Designing a minibinder for GABARAPL2

The binder covers a largely hydrophobic patch of beta strand on gamma-aminobutyric acid receptor-associated protein-like 2 (GABARAPL2), along with neighbouring loops and the target's C-terminal tail.

Target sequence: MKFQYKEEHSLEQRQAESDKIRRKYPDRIPVVVEKVPNSQIQDIDKKKFLVPTDITVAQFMWIIRKRIKLPSERAIFLFVGKVLPQSSANMGQIYNEHKDEDGFLYIAYSGENTFGF

Starting binder, a helical protein of 85 residues: GEAAEAEALRRQIIQAFYVILVQMEELKRKDPRAYRRYLRTERRIYRQQRRARRRGLLENPEWLRNMLARLRRFSAALERELAAQ

All structures and effects on binding described here are computed, and none has been tested by experiment. Each trial mutates the current lead, the best binder so far. Target residues are identified as such; all others belong to the binder.

1. Q: What does Phe17Met in helix 1 do to the starting design? A: It is predicted to be damaging. Phe17 rests against target Phe115, whereas the methionine variant cannot be placed reliably. An aromatic ring may help seat this version of the binder.

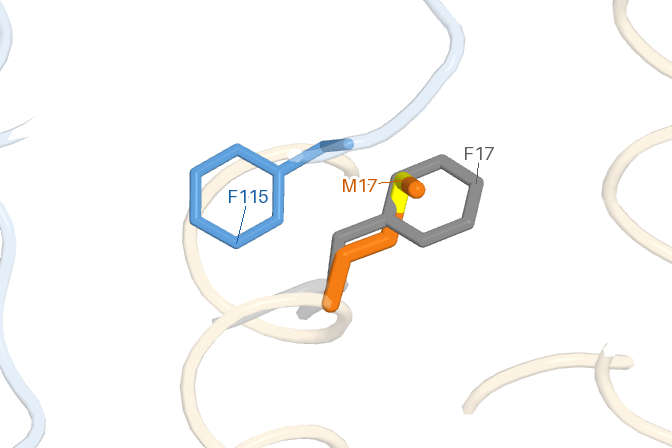
Phe17Met beside target Phe115, with the old side chain gray, the new one orange and target residues blue. Only one of the repeated predictions is pictured each time, with dashes for its possible hydrogen bonds; a bond that most other predictions lack is treated as absent in the text.

2. Q: How do Tyr46Lys and Gln49Met in helix 2 fare with Leu71Ala in helix 3? A: The modelled interface improves, and all three enter the current lead. Tyr46 only grazes target Thr114, but Lys46 hydrogen-bonds to its backbone. Met49 gives up glutamine's hydrogen bond to the backbone of target Phe115 and lies against target Gly116 and Phe117, while Arg50 gains a backbone hydrogen bond to that glycine. Position 71 makes no lasting contact. A better fit to the tail may outweigh the contacts lost, though no mutation is isolated.

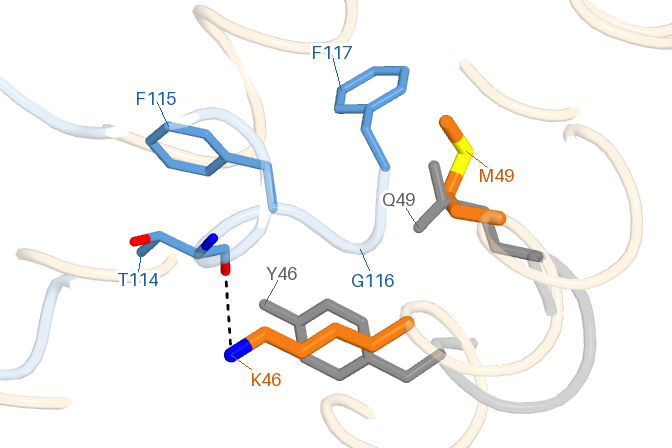
Gln49Met and Tyr46Lys with target Thr114, Phe115, Gly116 and Phe117.

3. Q: What follows from Tyr18Met in helix 1 and Arg53Met in helix 2? A: The pair is predicted to be severely damaging, leaving no dependable pose. Tyr18 nestles among target Val36, Phe79, Lys82, Ala108 and Phe115, and Arg53 forms a salt bridge with target Glu112. Methionine supplies neither ring nor charge, so either loss could matter.

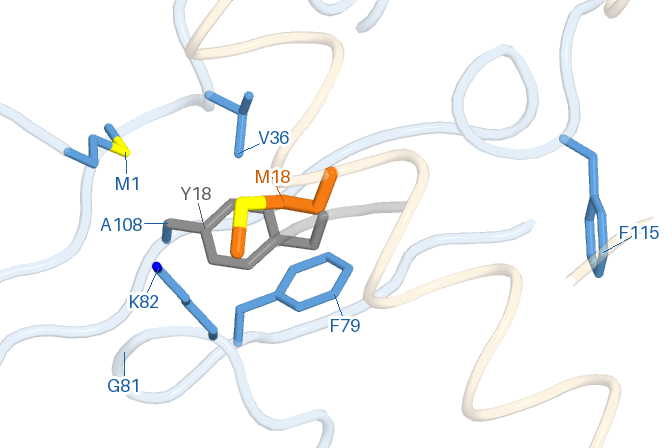
Tyr18Met among target Val36, Phe79, Lys82, Ala108 and Phe115.

4. Q: What happens with Arg11Ser and Glu25Lys in helix 1, plus Arg53Lys? A: The modelled interface deteriorates sharply, and the binder's placement becomes uncertain. Serine is probably too short to copy Arg11, which lies along target Leu84 and hydrogen-bonds to the backbone of target Pro85. The charge reversal at 25 and shorter side chain at 53 may also contribute.

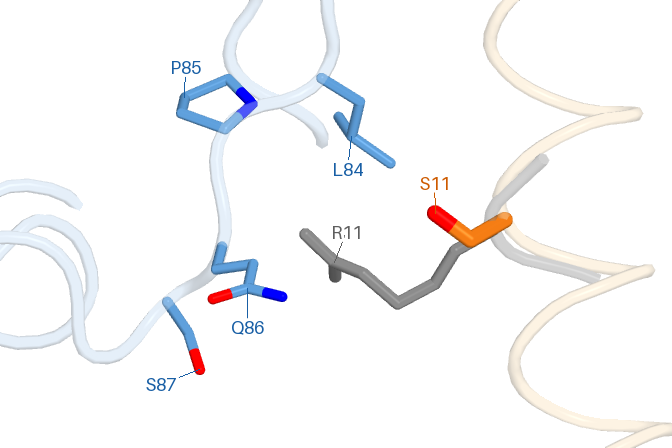
Arg11Ser near target Leu84, Pro85 and Gln86.

5. Q: Do Leu21Phe and Arg29Met in helix 1 make a difference? A: They are predicted to be tolerated, and the current lead stands. Phe21 extends leucine's contact with target Val36 to target Met1 and Pro37, and Met29 removes a positive charge beside target Lys2. Arg50 loses its backbone hydrogen bond, perhaps offsetting these changes.

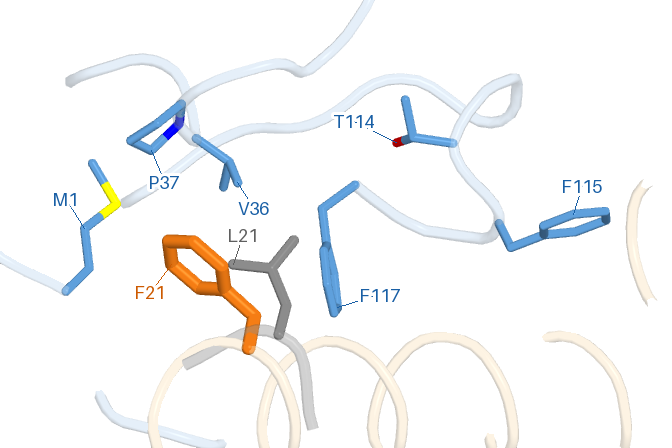
Leu21Phe with target Met1, Val36 and Pro37.

6. Q: What about Arg11Phe with Ile14Ala, both in helix 1? A: The modelled interface deteriorates greatly, and the binder shifts. Ile14 touches target Phe77, Phe79, Leu84, Phe115 and Phe117; alanine reaches only the first, probably leaving this hydrophobic cluster underfilled. Phe11 meets target Phe77 and Leu84 but cannot make arginine's hydrogen bond.

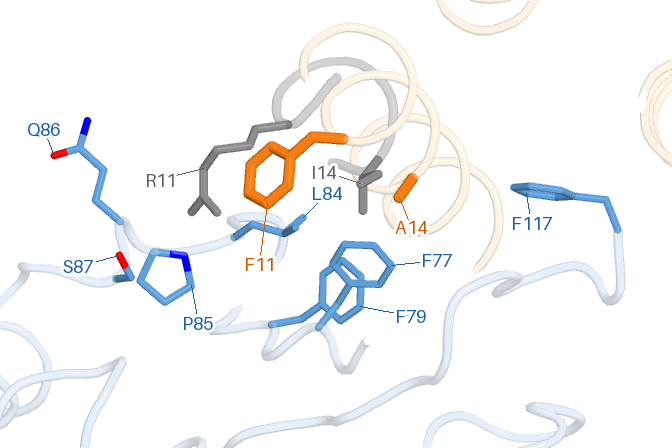
Ile14Ala and Arg11Phe with target Phe77, Phe79, Leu84 and Phe117.

7. Q: How does the binder respond to Arg11Trp and Lys46Thr? A: These mutations are predicted to be highly damaging, and no trustworthy arrangement emerges. Arg11 and Lys46 donate hydrogen bonds to the target backbone at Pro85 and Thr114, respectively. Bulky tryptophan and short threonine may be unable to reproduce that geometry.

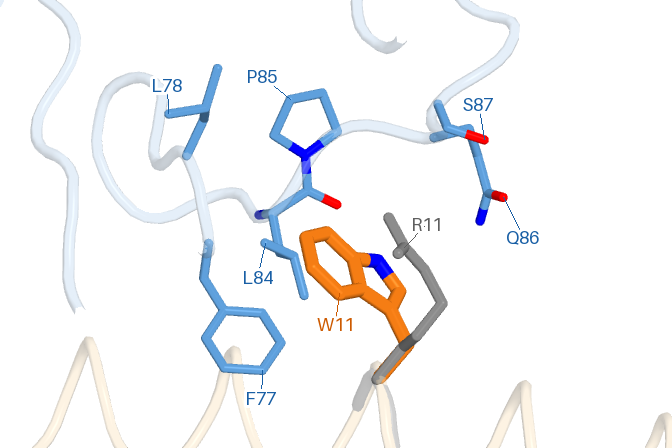
Arg11Trp, overlaid on the earlier design's pose, near target Phe77, Leu84 and Pro85.

8. Q: What comes of Tyr18Leu with Met49Phe? A: The combination is predicted to be very damaging, with no reliable docking. Leucine may fill tyrosine's broad site poorly, while a rigid ring may not fit where flexible Met49 meets target Gly116 and Phe117.

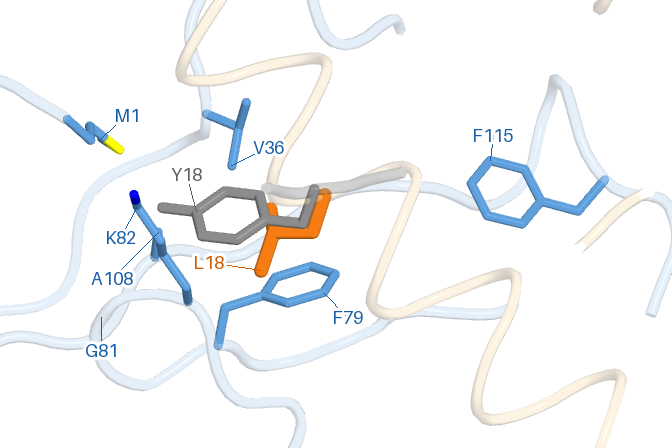
Tyr18Leu among target Val36, Phe79, Lys82 and Phe115.

9. Q: What if Phe17Met is paired with Leu21His? A: This is predicted to be advantageous, and both are carried forward. Met17 retains contact with target Phe115. His21 still touches target Val36, adds target Thr114 and hydrogen-bonds to the backbone of target Pro37; Glu25 also gains a hydrogen bond to target Asn38. Given trial 1, histidine's mix of packing and polarity is the likelier cause, although the background has changed too.

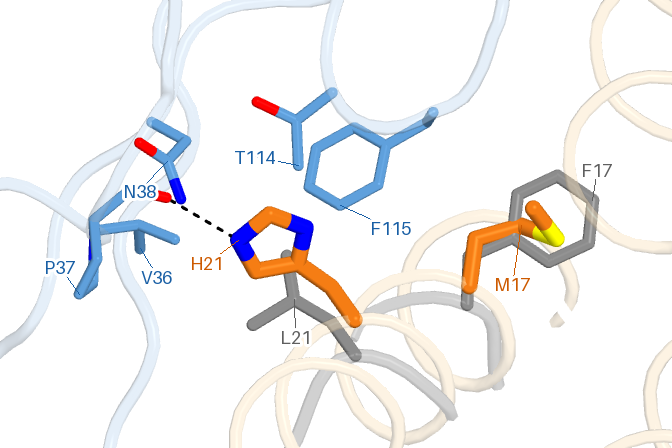
Leu21His and Phe17Met with target Val36, Pro37, Thr114 and Phe115.

10. Q: Where do Arg11Met, Met17Arg and Lys46Ala take the design? A: The modelled interface deteriorates. Arg17 gains a hydrogen bond to the backbone of target Phe115, but positions 11, 21 and 46 lose their own bonds to the target backbone. Met11's nonpolar contact with target Phe77 and Leu84 apparently cannot compensate.

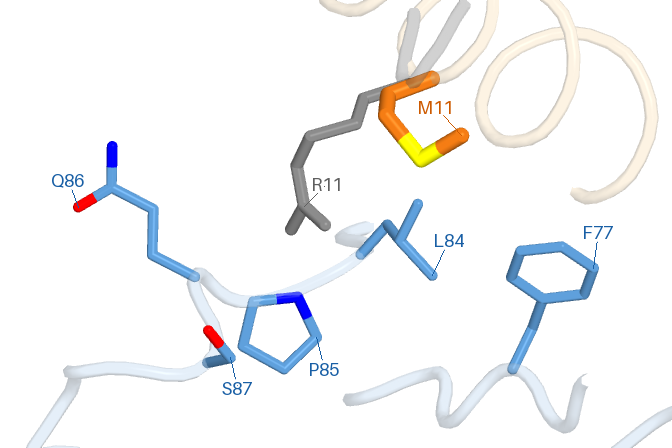
Arg11Met beside target Phe77, Leu84 and Pro85.

11. Q: What is the effect of Met17Trp and Arg53Asn? A: They are predicted to be strongly damaging. Tryptophan keeps the contact with target Phe115, but short, neutral Asn53 loses the salt bridge to target Glu112. That loss is a plausible cause, though tryptophan's bulk cannot be excluded.

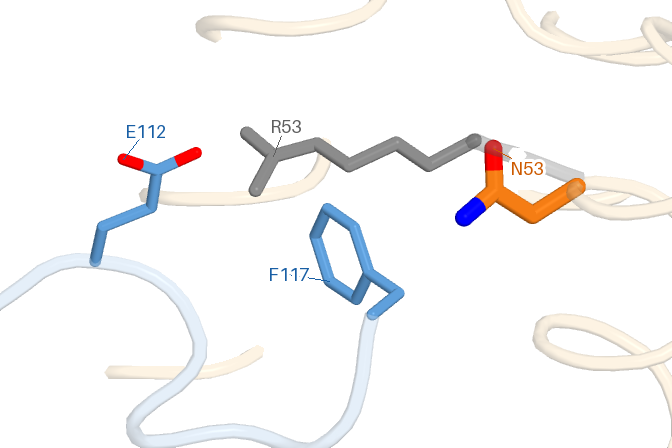
Arg53Asn with target Glu112 and Phe117.

12. Q: How does Glu42His in helix 2 fare alone? A: The modelled interface improves, making this the current lead. Neither residue steadily touches the target. Elsewhere, Arg50 gains a hydrogen bond to the backbone of target Gly116, while Lys46 loses its bond to target Thr114. These mixed, indirect changes do not clearly explain the gain.

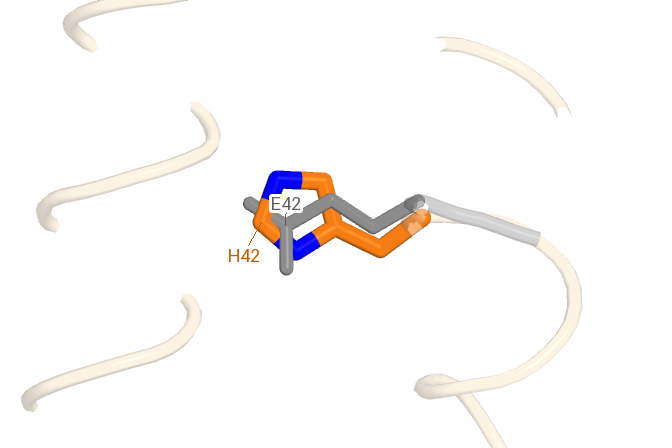
Glu42His, with no target residue near enough to be drawn.

13. Q: What does Arg50Ile in helix 2 do? A: It is predicted to be damaging. Isoleucine still touches target Gly116 but cannot hydrogen-bond to its backbone through the side chain. That polar link seems worth more than the packing regained by Ile14 and Tyr18.

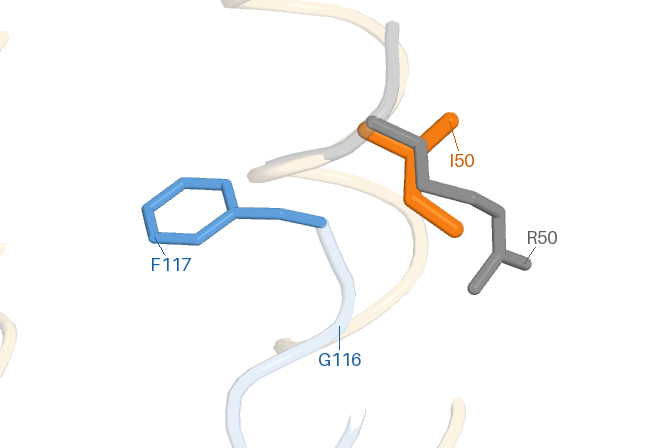
Arg50Ile beside target Gly116 and Phe117.

14. Q: What happens when Tyr18Met accompanies Glu25Phe? A: The modelled interface deteriorates markedly. Met18 touches target Phe79 and Phe115 but loses target Val36. Phe25 leans on target Pro37 and Asn38 without glutamate's hydrogen bond. Earlier trials cast suspicion on the missing tyrosine, without isolating it.

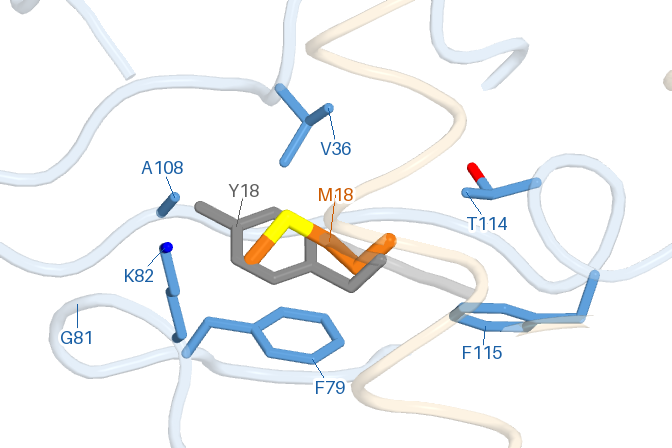
Tyr18Met with target Val36, Phe79 and Phe115.

15. Q: How do Arg11Leu and Arg53Val turn out? A: Together they are predicted to be severely damaging. Leu11 merely brushes target Leu84, and Val53 scarcely reaches target Phe117. Arg11's hydrogen bonds and Arg53's salt bridge vanish, suggesting that these sites need both length and polar tips.

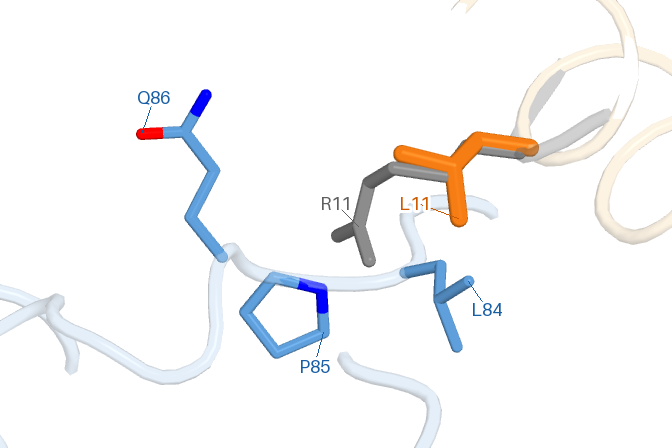
Arg11Leu near target Leu84, Pro85 and Gln86.

16. Q: What results from Tyr18Phe, Glu25Lys and Arg29Trp? A: The modelled interface deteriorates steeply. Phe18 preserves tyrosine's contacts with target Val36 and Phe79, but Lys25 loses the hydrogen bond to target Asn38, and Trp29 leaves target Lys2. The missing hydroxyl, reversed charge or added bulk could each be responsible.

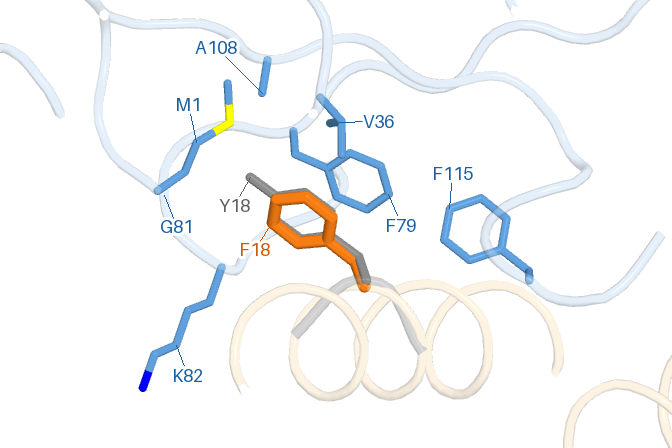
Tyr18Phe among target Val36, Phe79, Gly81 and Lys82.

17. Q: What about Met17Asp with Glu25Ser? A: The pair is predicted to be damaging. Asp17 trades contact with target Phe115 for a hydrogen bond to target Thr114, and Ser25 no longer reaches target Asn38. A small, charged group is probably a poorer neighbour than methionine for the aromatic ring.

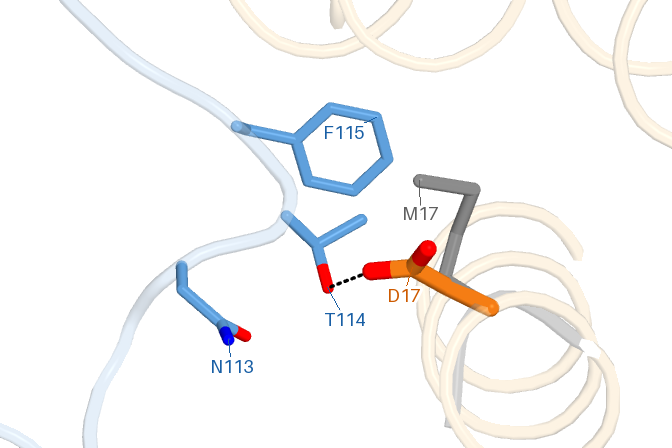
Met17Asp with target Asn113, Thr114 and Phe115.

18. Q: How do His21Leu and Arg53Lys fare with Glu62Ala in helix 3? A: The modelled interface deteriorates. Lys53 keeps the salt bridge, and position 62 has no steady contact before or after. Leu21 retains target Val36 but loses target Thr114 and the hydrogen bond to target Pro37, making histidine's removal the likeliest explanation.

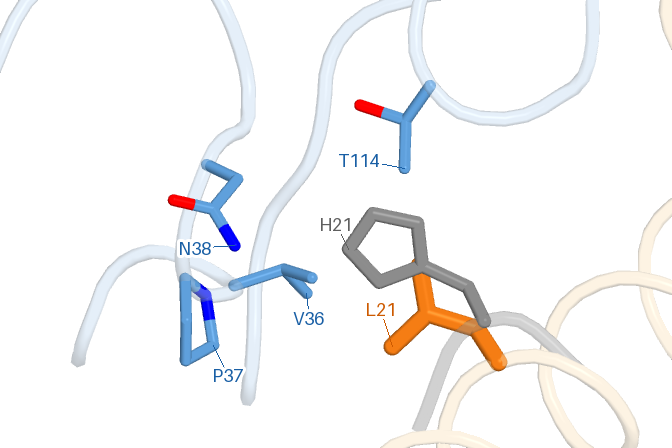
His21Leu with target Val36, Pro37, Asn38 and Thr114.

19. Q: What does Glu25Thr do alone? A: It is predicted to be tolerated, leaving the current lead in place. Threonine loses the contact and hydrogen bond with target Asn38, so these appear dispensable. Their loss alone probably does not explain trials 14, 16 and 17.

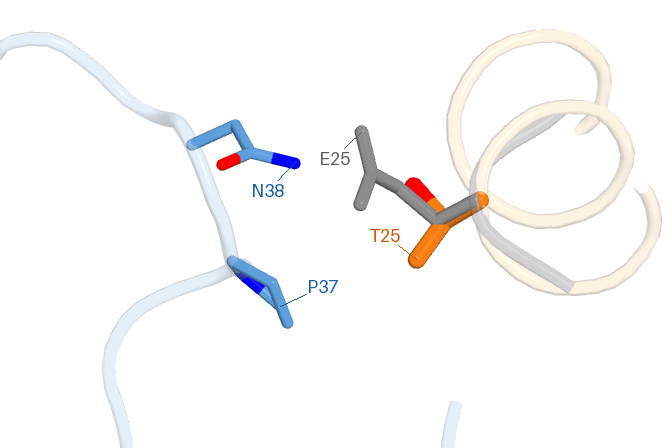
Glu25Thr near target Pro37 and Asn38.

The best design comes from trial 12 and carries Phe17Met, Leu21His, Glu42His, Tyr46Lys, Gln49Met and Leu71Ala. Its interface is modelled with confidence and predicted to be far better than the starting one.

Final sequence: GEAAEAEALRRQIIQAMYVIHVQMEELKRKDPRAYRRYLRTHRRIKRQMRRARRRGLLENPEWLRNMLARARRFSAALERELAAQ

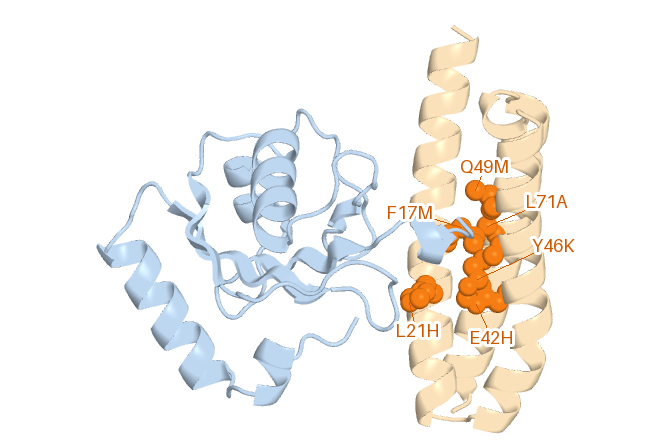
The final complex, with the target pale blue, the binder pale orange and side chains that differ from the start as orange spheres.

The predictions favor a hydrophobic centre bordered by polar side chains that reach the target's backbone. In helix 1, Ile14 and Tyr18 cover the patch around target Phe79, and Met17, in a design with His21, lies against target Phe115. Arg11 and His21 hydrogen-bond to the target backbone on either side. Helix 2 holds the tail through Lys46, flexible Met49, Arg50's hydrogen bond to target Gly116, and a long, positive side chain at 53 facing target Glu112. His42 is favored for unclear reasons, while positions 25 and 29 allow some variation.

The models argue against shrinking Ile14, replacing Tyr18, putting a charge at 17, or exchanging Arg11, Arg50 or Arg53 for short or nonpolar residues. Of these warnings, only the one for Arg50 rests on a single mutation; the rest are inferred from combinations.